Mutations in a minibinder against a mannose-6-phosphate isomerase domain protein

The binder covers a surface of strands and loops on its target, a mannose-6-phosphate isomerase type II C-terminal domain-containing protein. This surface includes an isoleucine-rich stretch near the start of the target chain, an adjoining patch of leucines, and arginines toward the far end of the sequence. The binder has 63 residues and meets the target with two helices.

Target sequence: MKKYIKEIIITIKPWGEEHLFALTKKYAAKILLIKKGHRLSLQYHNKKEETLYLQEGVLKLSIGKNNECLQSQTVHKGCIFHLPIKTVHRMEALEDSRLVEVSTPELNDVVRLDDDYRRASTRNNISKK

Starting binder sequence: MTTKEKVYNRLEKLASDAEEAQYLVLEMYKDGDLSQEGTRVIHYGLSIMELDIYELMQMVAAQ

This is the structural model for those sequences.
């Protein structure tokens, strides 16, 4: 039996959790809960464009056209930032943080360049071997 | 490659496959091929599996 009111879809991550509250063919929206001292992967999207609202906490946001030309800045509570397609970015929680993310619906469109939780030293160790 | 490294690499691949499955489940939902309730249960379960695999990887690395 389908209800008019539905429970949120939760993804558990090593850095915290994602709460997906909208996904249609036109748009997606989720809450990101990022634990202090954790950071997401360094990544970009080929088609997914997104805007984020830092509702609580403090972030270090790294942005660039590629992984060699990143600029970092501190984002404070109440701020928004927009990530166009093909923009390399990484978010690190300097305090426990809550973000609202709205985006286009291509949720599987992620190209990870670096990731702390998937053998973070693999590139360095494998390239040395 | 040591057997320890082989085990670690196998677990890493399993975690990657679990993550890919999560994305595919969301694509089914977006396309109307899976109900939100089904999506919620299956997706959450896959996310727990992925996290558990990362914990197992850490246990292997600590050996």
């Amino acid at each position: 039996m389908k209800k008019y009111i539905k429970e949120i879809i939760i993804t558990i991550k090593p850095w915290g959790e994602e709460h997906l509250f909208a996904l249609t063919k036109k748009y997606a929206a989720k809450i990101l809960l990022i634990k202090k001292g954790h950071r997401l992967s360094l990544q970009y999207h080929n088609k997914k464009e997104e805007t984020l609202y830092l509702q609580e906490g403090v972030l270090k946001l790294s942005i660039g056209k590629n992984n060699e030309c990143l600029q970092s800045q501190t984002v404070h509570k109440g701020c928004i930032f927009h990530l166009p397609i093909k923009t390399v970015h990484r978010m690190e929680a300097l305090e426990d943080s809550r973000l609202v993310e709205v985006s286009t619906p291509e949720l599987n469109d992620v190209v990870r360049l670096d990731d702390d939780y998937r053998r973070a030293s693999t590139r360095n160790n494998i390239s040395k071997k | 490659m040591t057997t320890k490294e082989k085990v670690y690499n196998r677990l890493e691949k399993l975690a990657s496959d679990a993550e890919e499955a999560q994305y595919l489940v969301l694509e089914m939902y977006k396309d109307g091929d899976l109900s939100q309730e089904g999506t919620r249960v299956i997706h959450y379960g896959l996310s727990i599996m992925e996290l558990d695999i990362y914990e197992l990887m850490q246990m292997v690395a600590a050996q």

All structures and effects on binding are computed, not measured, and reflect how a structure prediction model judges the interface. Each mutant is made from the working design, meaning the best binder up to that point, and is compared with it.

1. Gln36 to Asn, in helix 2, makes the design more likely to bind, by the model. The shorter amide keeps the contact with target Lys6 and the hydrogen bond to the backbone of target Glu7, but no longer reaches target Ile9. Nearby, binder Arg40 gains a hydrogen bond to the backbone of target Ile8, so a compact polar residue may let the helix sit better against this stretch. The mutation is carried forward.

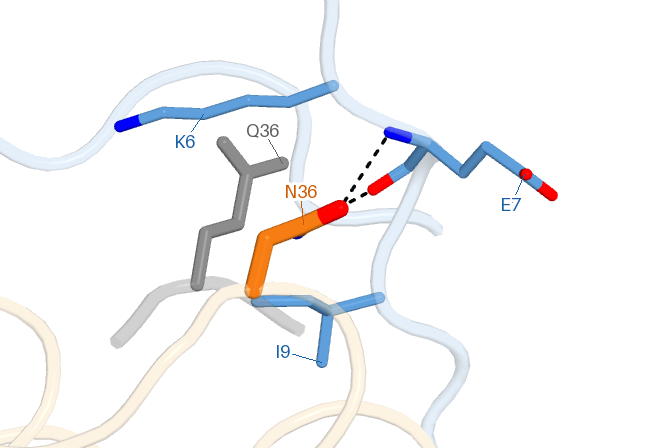
Gln36 to Asn, with the old side chain in gray, the new one in orange, and target Lys6, Glu7 and Ile9 in blue. These views use one predicted model apiece and draw its polar contacts as dashes; only those that persist from model to model count as bonds in the text.

2. With Tyr54 to Ile, farther along helix 2, the model again finds binding more likely. The tyrosine rests against target Arg118, whereas the smaller, branched isoleucine meets target Arg119, and binder Tyr23 adds a contact with target Thr122. Less bulk may suit this arginine-bearing loop, though the contacts do not settle the reason. Ile54 joins the working design.

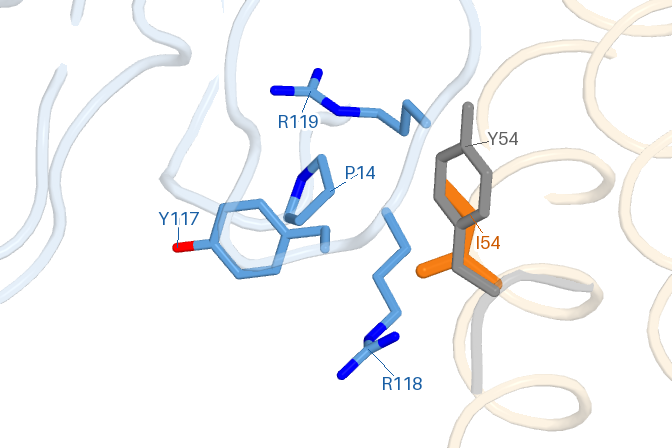
Tyr54 to Ile, beside target Pro14, Tyr117, Arg118 and Arg119.

3. Tyr44 to Phe leaves the predicted likelihood of binding about the same. Both rings reach from helix 2 to target Ile10 and Ile12, although the binder shifts its pose and rearranges its contacts around target Arg118. The hydroxyl seems to add little against these nonpolar side chains. The working design keeps Tyr44.

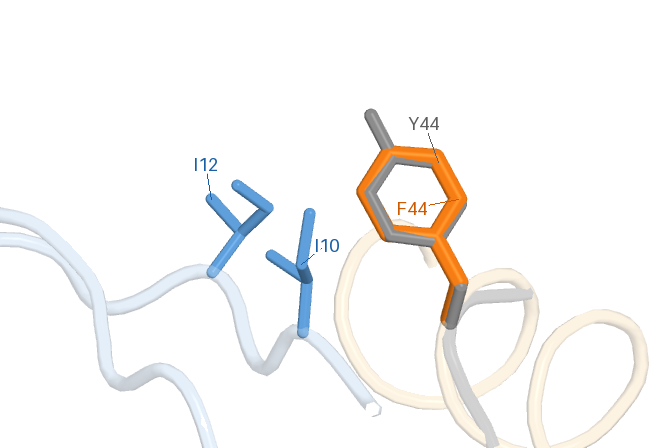
Tyr44 to Phe, with target Ile10 and Ile12.

4. The Thr39 to Phe mutant is less likely to bind, by the model. Either residue at this helix 2 position touches target Ile9, so the much larger ring finds no new partner, and binder Tyr23 loses contact with target Leu107 and Thr122. The extra bulk may disturb how the helices sit. Thr39 stays.

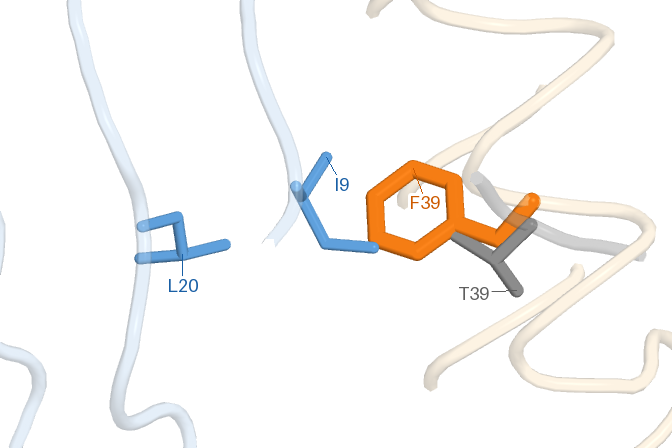
Thr39 to Phe, near target Ile9 and Leu20.

5. Arg40 to Lys, in helix 2, makes no clear difference to the modelled chance of binding. Lysine preserves the salt bridge with target Glu7 but gives up arginine's contacts with target Ile8 and Ile9, including the backbone hydrogen bond. The positive charge may be what matters most, although new contacts elsewhere with target Arg118 could mask a cost. Arg40 is retained.

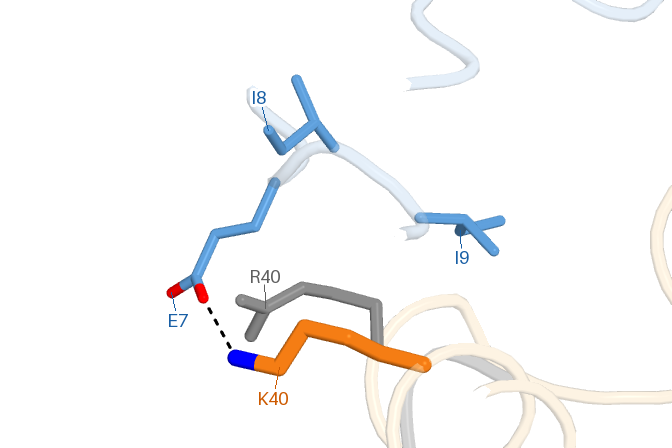
Arg40 to Lys, with target Glu7, Ile8 and Ile9.

6. Tyr23 to Asn, Asn36 to Thr and Tyr44 to Arg together make binding far less likely, according to the model. On helix 1, Asn23 touches target Asn108 but lacks the ring's reach to target Leu107 and Thr122. Thr36 hydrogen-bonds to target Lys6 instead of the Glu7 backbone, and Arg44 only grazes target Ile10 and Ile12. Losing aromatic cover over nonpolar residues is a plausible cost, but the effect cannot be assigned to any one mutation. None is kept.

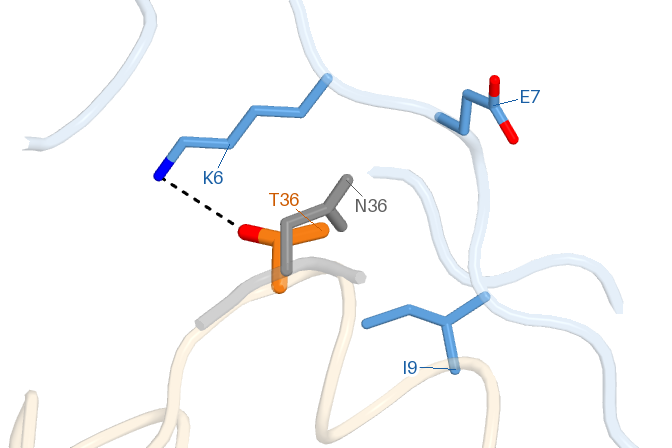
Asn36 to Thr, with target Lys6, Glu7 and Ile9.

7. A mutant combining Thr39 to Ile, Glu50 to Gln and Gln58 to Phe, all in helix 2, is far less likely to bind in the model. Ile39 still meets target Ile9, Gln50 loses the glutamate's faint contact with target Arg119, and Phe58 settles against target Tyr117, which the glutamine only brushes. Elsewhere, binder Arg40 loses its hold on target Ile8, and binder Lys30 leaves target Lys25. Added bulk at position 39 would fit the phenylalanine result, but the mutations are not separated here, and the local contacts do not explain so large a drop. The working design is unchanged.

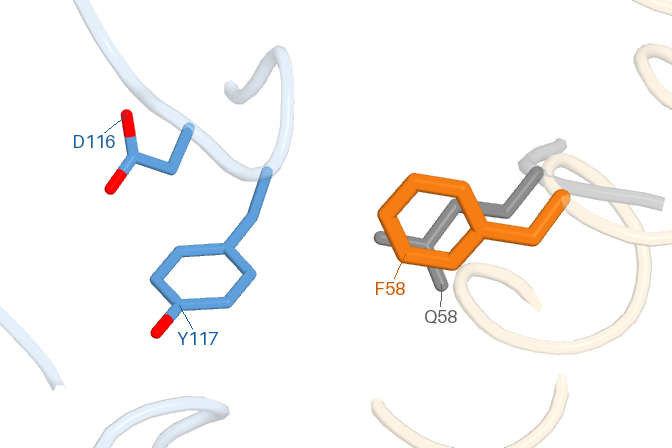
Gln58 to Phe, beside target Asp116 and Tyr117.

8. Asn36 to Glu lowers the predicted likelihood of binding. Glutamate keeps both the contact with target Lys6 and the hydrogen bond to the Glu7 backbone, so its direct contacts do not explain the result. It does bring a longer, negative side chain near the acidic target Glu7, and binder Arg40 loses the bond to target Ile8 that appears with Asn36. Length, charge or both may be responsible. Asn36 remains.

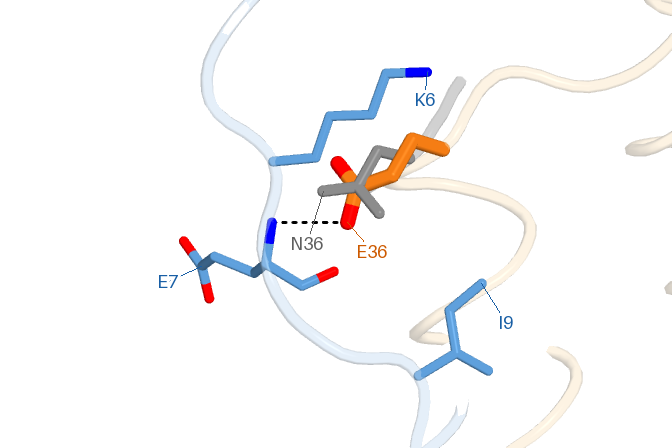
Asn36 to Glu, with target Lys6, Glu7 and Ile9.

9. Ser16 to Asp, Ile48 to Val and Leu51 to Val yield a mutant that the model rates as more likely to bind. On helix 1, where serine has no stable partner, Asp16 forms a salt bridge with target Arg118. On helix 2, Val48 maintains the contact with target Ile12, while Val51 meets target Ile12 and Lys13 as well as leucine's partner, Pro14. Binder Asn9 and Glu12 also engage target Arg119, and binder Glu50 pairs with target Arg118, as contacts with target Thr122 and Arg123 fall away. Better charge matching and a closer fit of the small valines may both contribute, but their shares are unknown. All three mutations are carried forward.

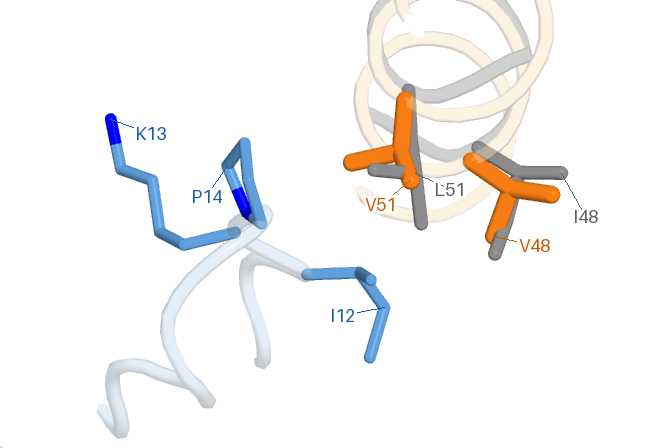
Leu51 to Val and Ile48 to Val, with target Ile12, Lys13 and Pro14.

10. After Glu19 to Ala, Lys30 to Ile and Glu50 to Ile, the design is less likely to bind, by the model. Ala19 forfeits salt bridges with target Arg112 and Arg118, and Ile50 forfeits another with Arg118, leaving neither with a lasting contact. Ile30, on helix 1, stays against target Leu23 and Lys25 but loses Thr24. Removing acids from a basic surface is a reasonable explanation, though the combination does not isolate it. The mutations are dropped.

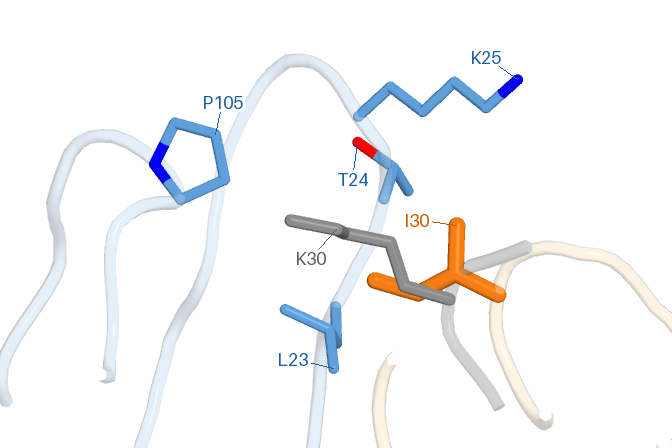
Lys30 to Ile, near target Leu23, Thr24, Lys25 and Pro105.

11. Ala15 to Trp, in helix 1, reduces the computed chance of binding. Alanine scarcely reaches target Arg118, while tryptophan lies against it. That arginine exchanges its salt bridge with binder Glu50 for one with binder Glu12, and target Arg119 loses its bonds to binder Asn9 and Glu12. The large ring appears to gain its contact at the expense of the surrounding polar network. Ala15 stays.

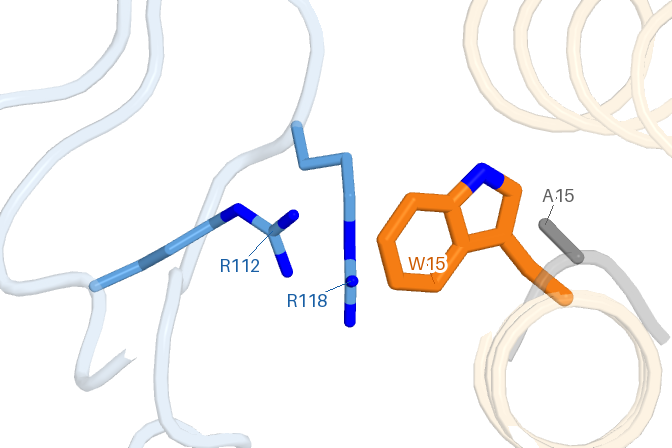
Ala15 to Trp, with target Arg112 and Arg118.

12. The model judges the Glu19 to Arg mutant less likely to bind. Glutamate at this helix 1 position bridges target Arg112 and Arg118, whereas arginine removes those bridges and puts a positive charge close to Arg112. Attraction probably gives way to repulsion, and a need for an acid here also fits the mutant containing Ala19. Glu19 is retained.

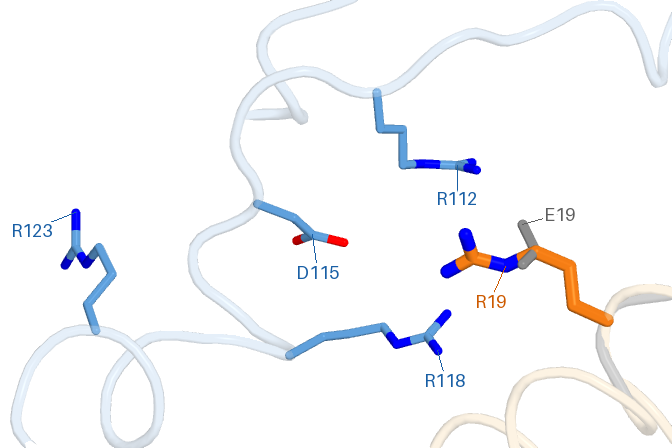
Glu19 to Arg, among target Arg112, Asp115, Arg118 and Arg123.

13. With Asn36 to Val, binding becomes less likely in the model. Valine touches target Lys6 and Ile9, but the hydrogen bond to the Glu7 backbone disappears, and nothing else changes at the interface. Alongside the glutamine and glutamate results, this suggests that the position favors a side chain that is both short and able to bond to that backbone. The working design keeps Asn36.

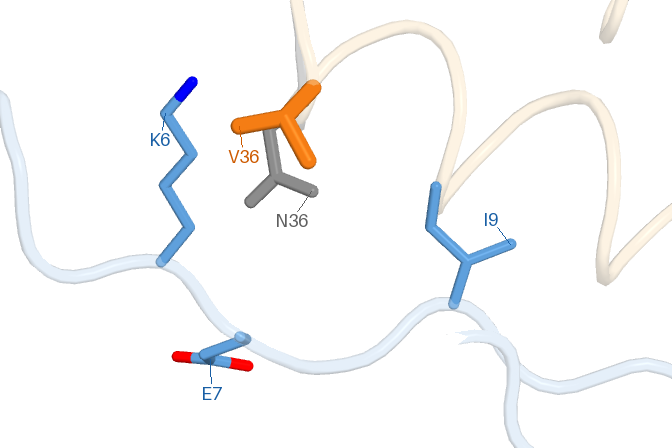
Asn36 to Val, with target Lys6, Glu7 and Ile9.

14. Arg40 to Lys, now in the design carrying Asp16, Val48 and Val51, is again about as likely to bind as its parent, by the model. The salt bridge with target Glu7 survives, and the contacts with target Ile8 and Ile9 do not. This time no compensating contacts appear, which strengthens the inference that charge is the main contribution. Arg40 stays in place.

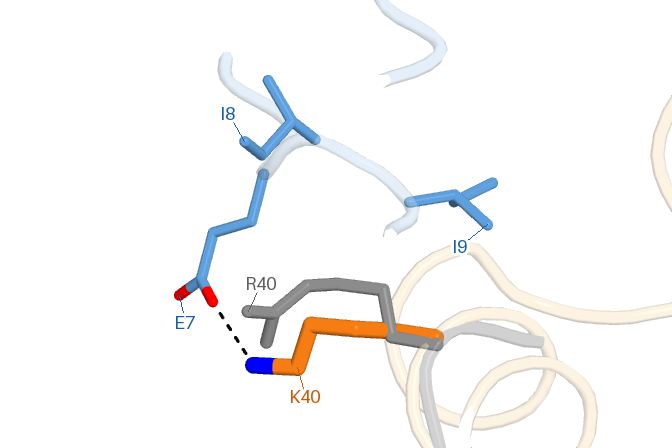
Arg40 to Lys, beside target Glu7, Ile8 and Ile9.

15. Tyr23 to Phe has little effect on how likely the model finds binding. From helix 1, phenylalanine lies against target Leu107 and Asn108 just as tyrosine does. The ring therefore seems to supply the contact, with no evident need for the hydroxyl. The mutation is not adopted.

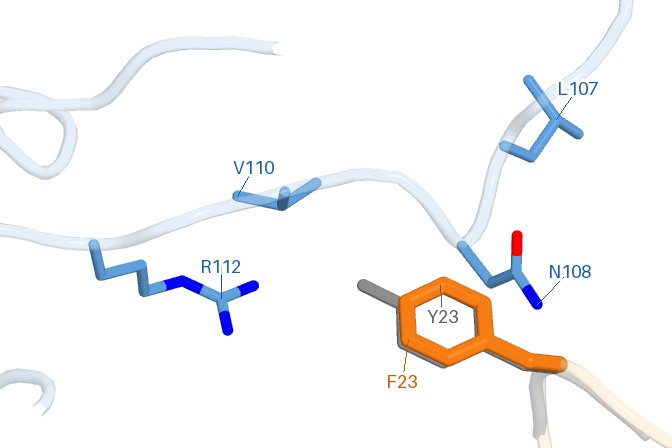
Tyr23 to Phe, with target Leu107, Asn108, Val110 and Arg112.

16. The Tyr44 to Ile mutant is predicted to be roughly as likely to bind as the working design. Isoleucine holds the contact with target Ile10 but loses the one with Ile12. Together with the phenylalanine result, this suggests that the site accepts hydrophobic side chains of different shapes, aromatic or not. Tyr44 remains.

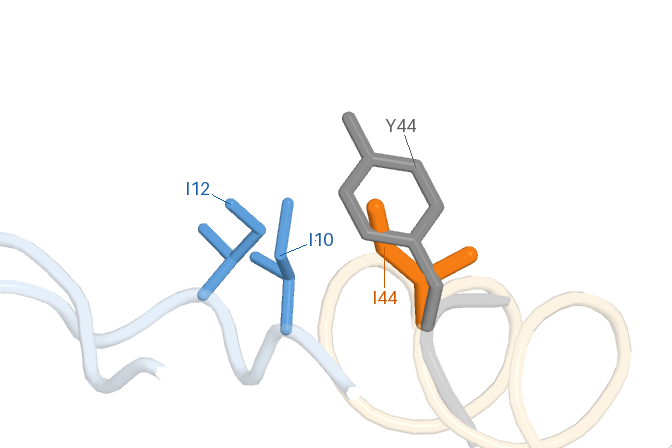
Tyr44 to Ile, with target Ile10 and Ile12.

17. Glu12 to Ser, in helix 1, leaves the modelled likelihood of binding essentially level. The salt bridge with target Arg119 is replaced by hydrogen bonds to target Arg118 and Thr122. Binder Tyr8 and Asp16 gain bonds to the target backbone, while binder Asn9 and Glu50 lose their bonds to the arginines. One set of polar contacts appears to substitute for another. Glu12 is kept.

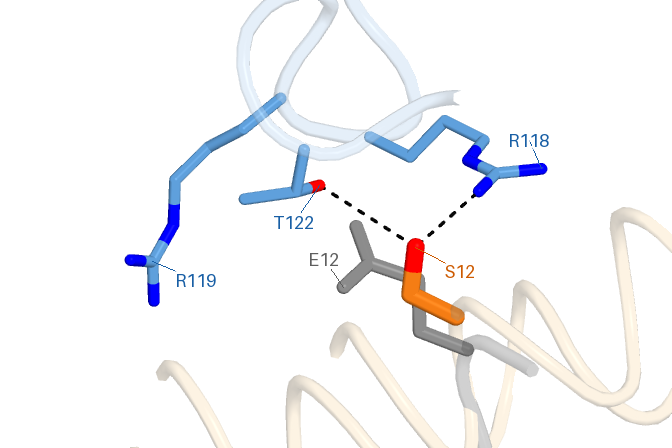
Glu12 to Ser, with target Arg118, Arg119 and Thr122.

The best design overall is mutant 9, which carries Ser16 to Asp, Gln36 to Asn, Ile48 to Val, Leu51 to Val and Tyr54 to Ile. By the model, it is far more likely to bind than the starting design, and its interface is predicted with confidence.

Final binder sequence: MTTKEKVYNRLEKLADDAEEAQYLVLEMYKDGDLSNEGTRVIHYGLSVMEVDIIELMQMVAAQ

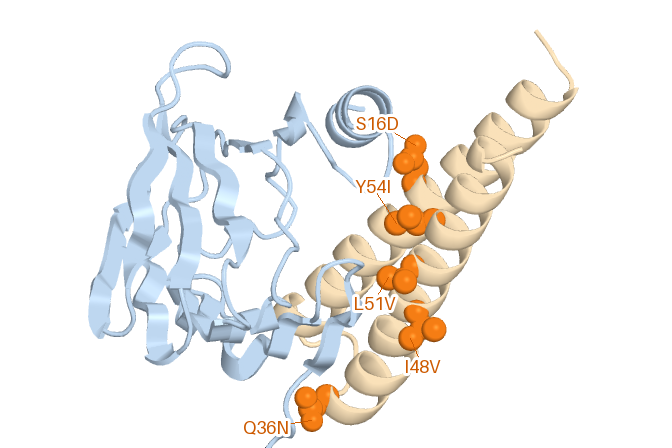
The whole final complex, with the target in pale blue, the binder in pale orange, and the side chains that differ from the start as orange spheres.

Against this target, the predictions favor acidic binder residues facing target Arg112, Arg118 and Arg119. Binder Glu19 has the most direct support, while Asp16 and Glu50 are supported only by combined mutations, and position 12 accepts serine as readily as glutamate. Beside these arginines, alanine is preferred to tryptophan at binder position 15, and isoleucine to tyrosine at 54.

Along the target stretch from Lys6 to Pro14, the predictions favor a helix that combines backbone hydrogen bonds with modest hydrophobic contacts. On the binder, this means asparagine at 36, a small residue such as threonine at 39, arginine or lysine at 40, and a hydrophobic side chain at 44, with valines at 48 and 51 favored as part of a group. Either tyrosine or phenylalanine serves at binder position 23, against target Leu107. Binder Tyr29, His43 and Ser47 also line the interface but are untested, and Lys30 is never varied alone. The changes to avoid, by the model, are a positive charge at 19, bulky rings at 15 or 39, and a longer, acidic or nonpolar replacement for Asn36.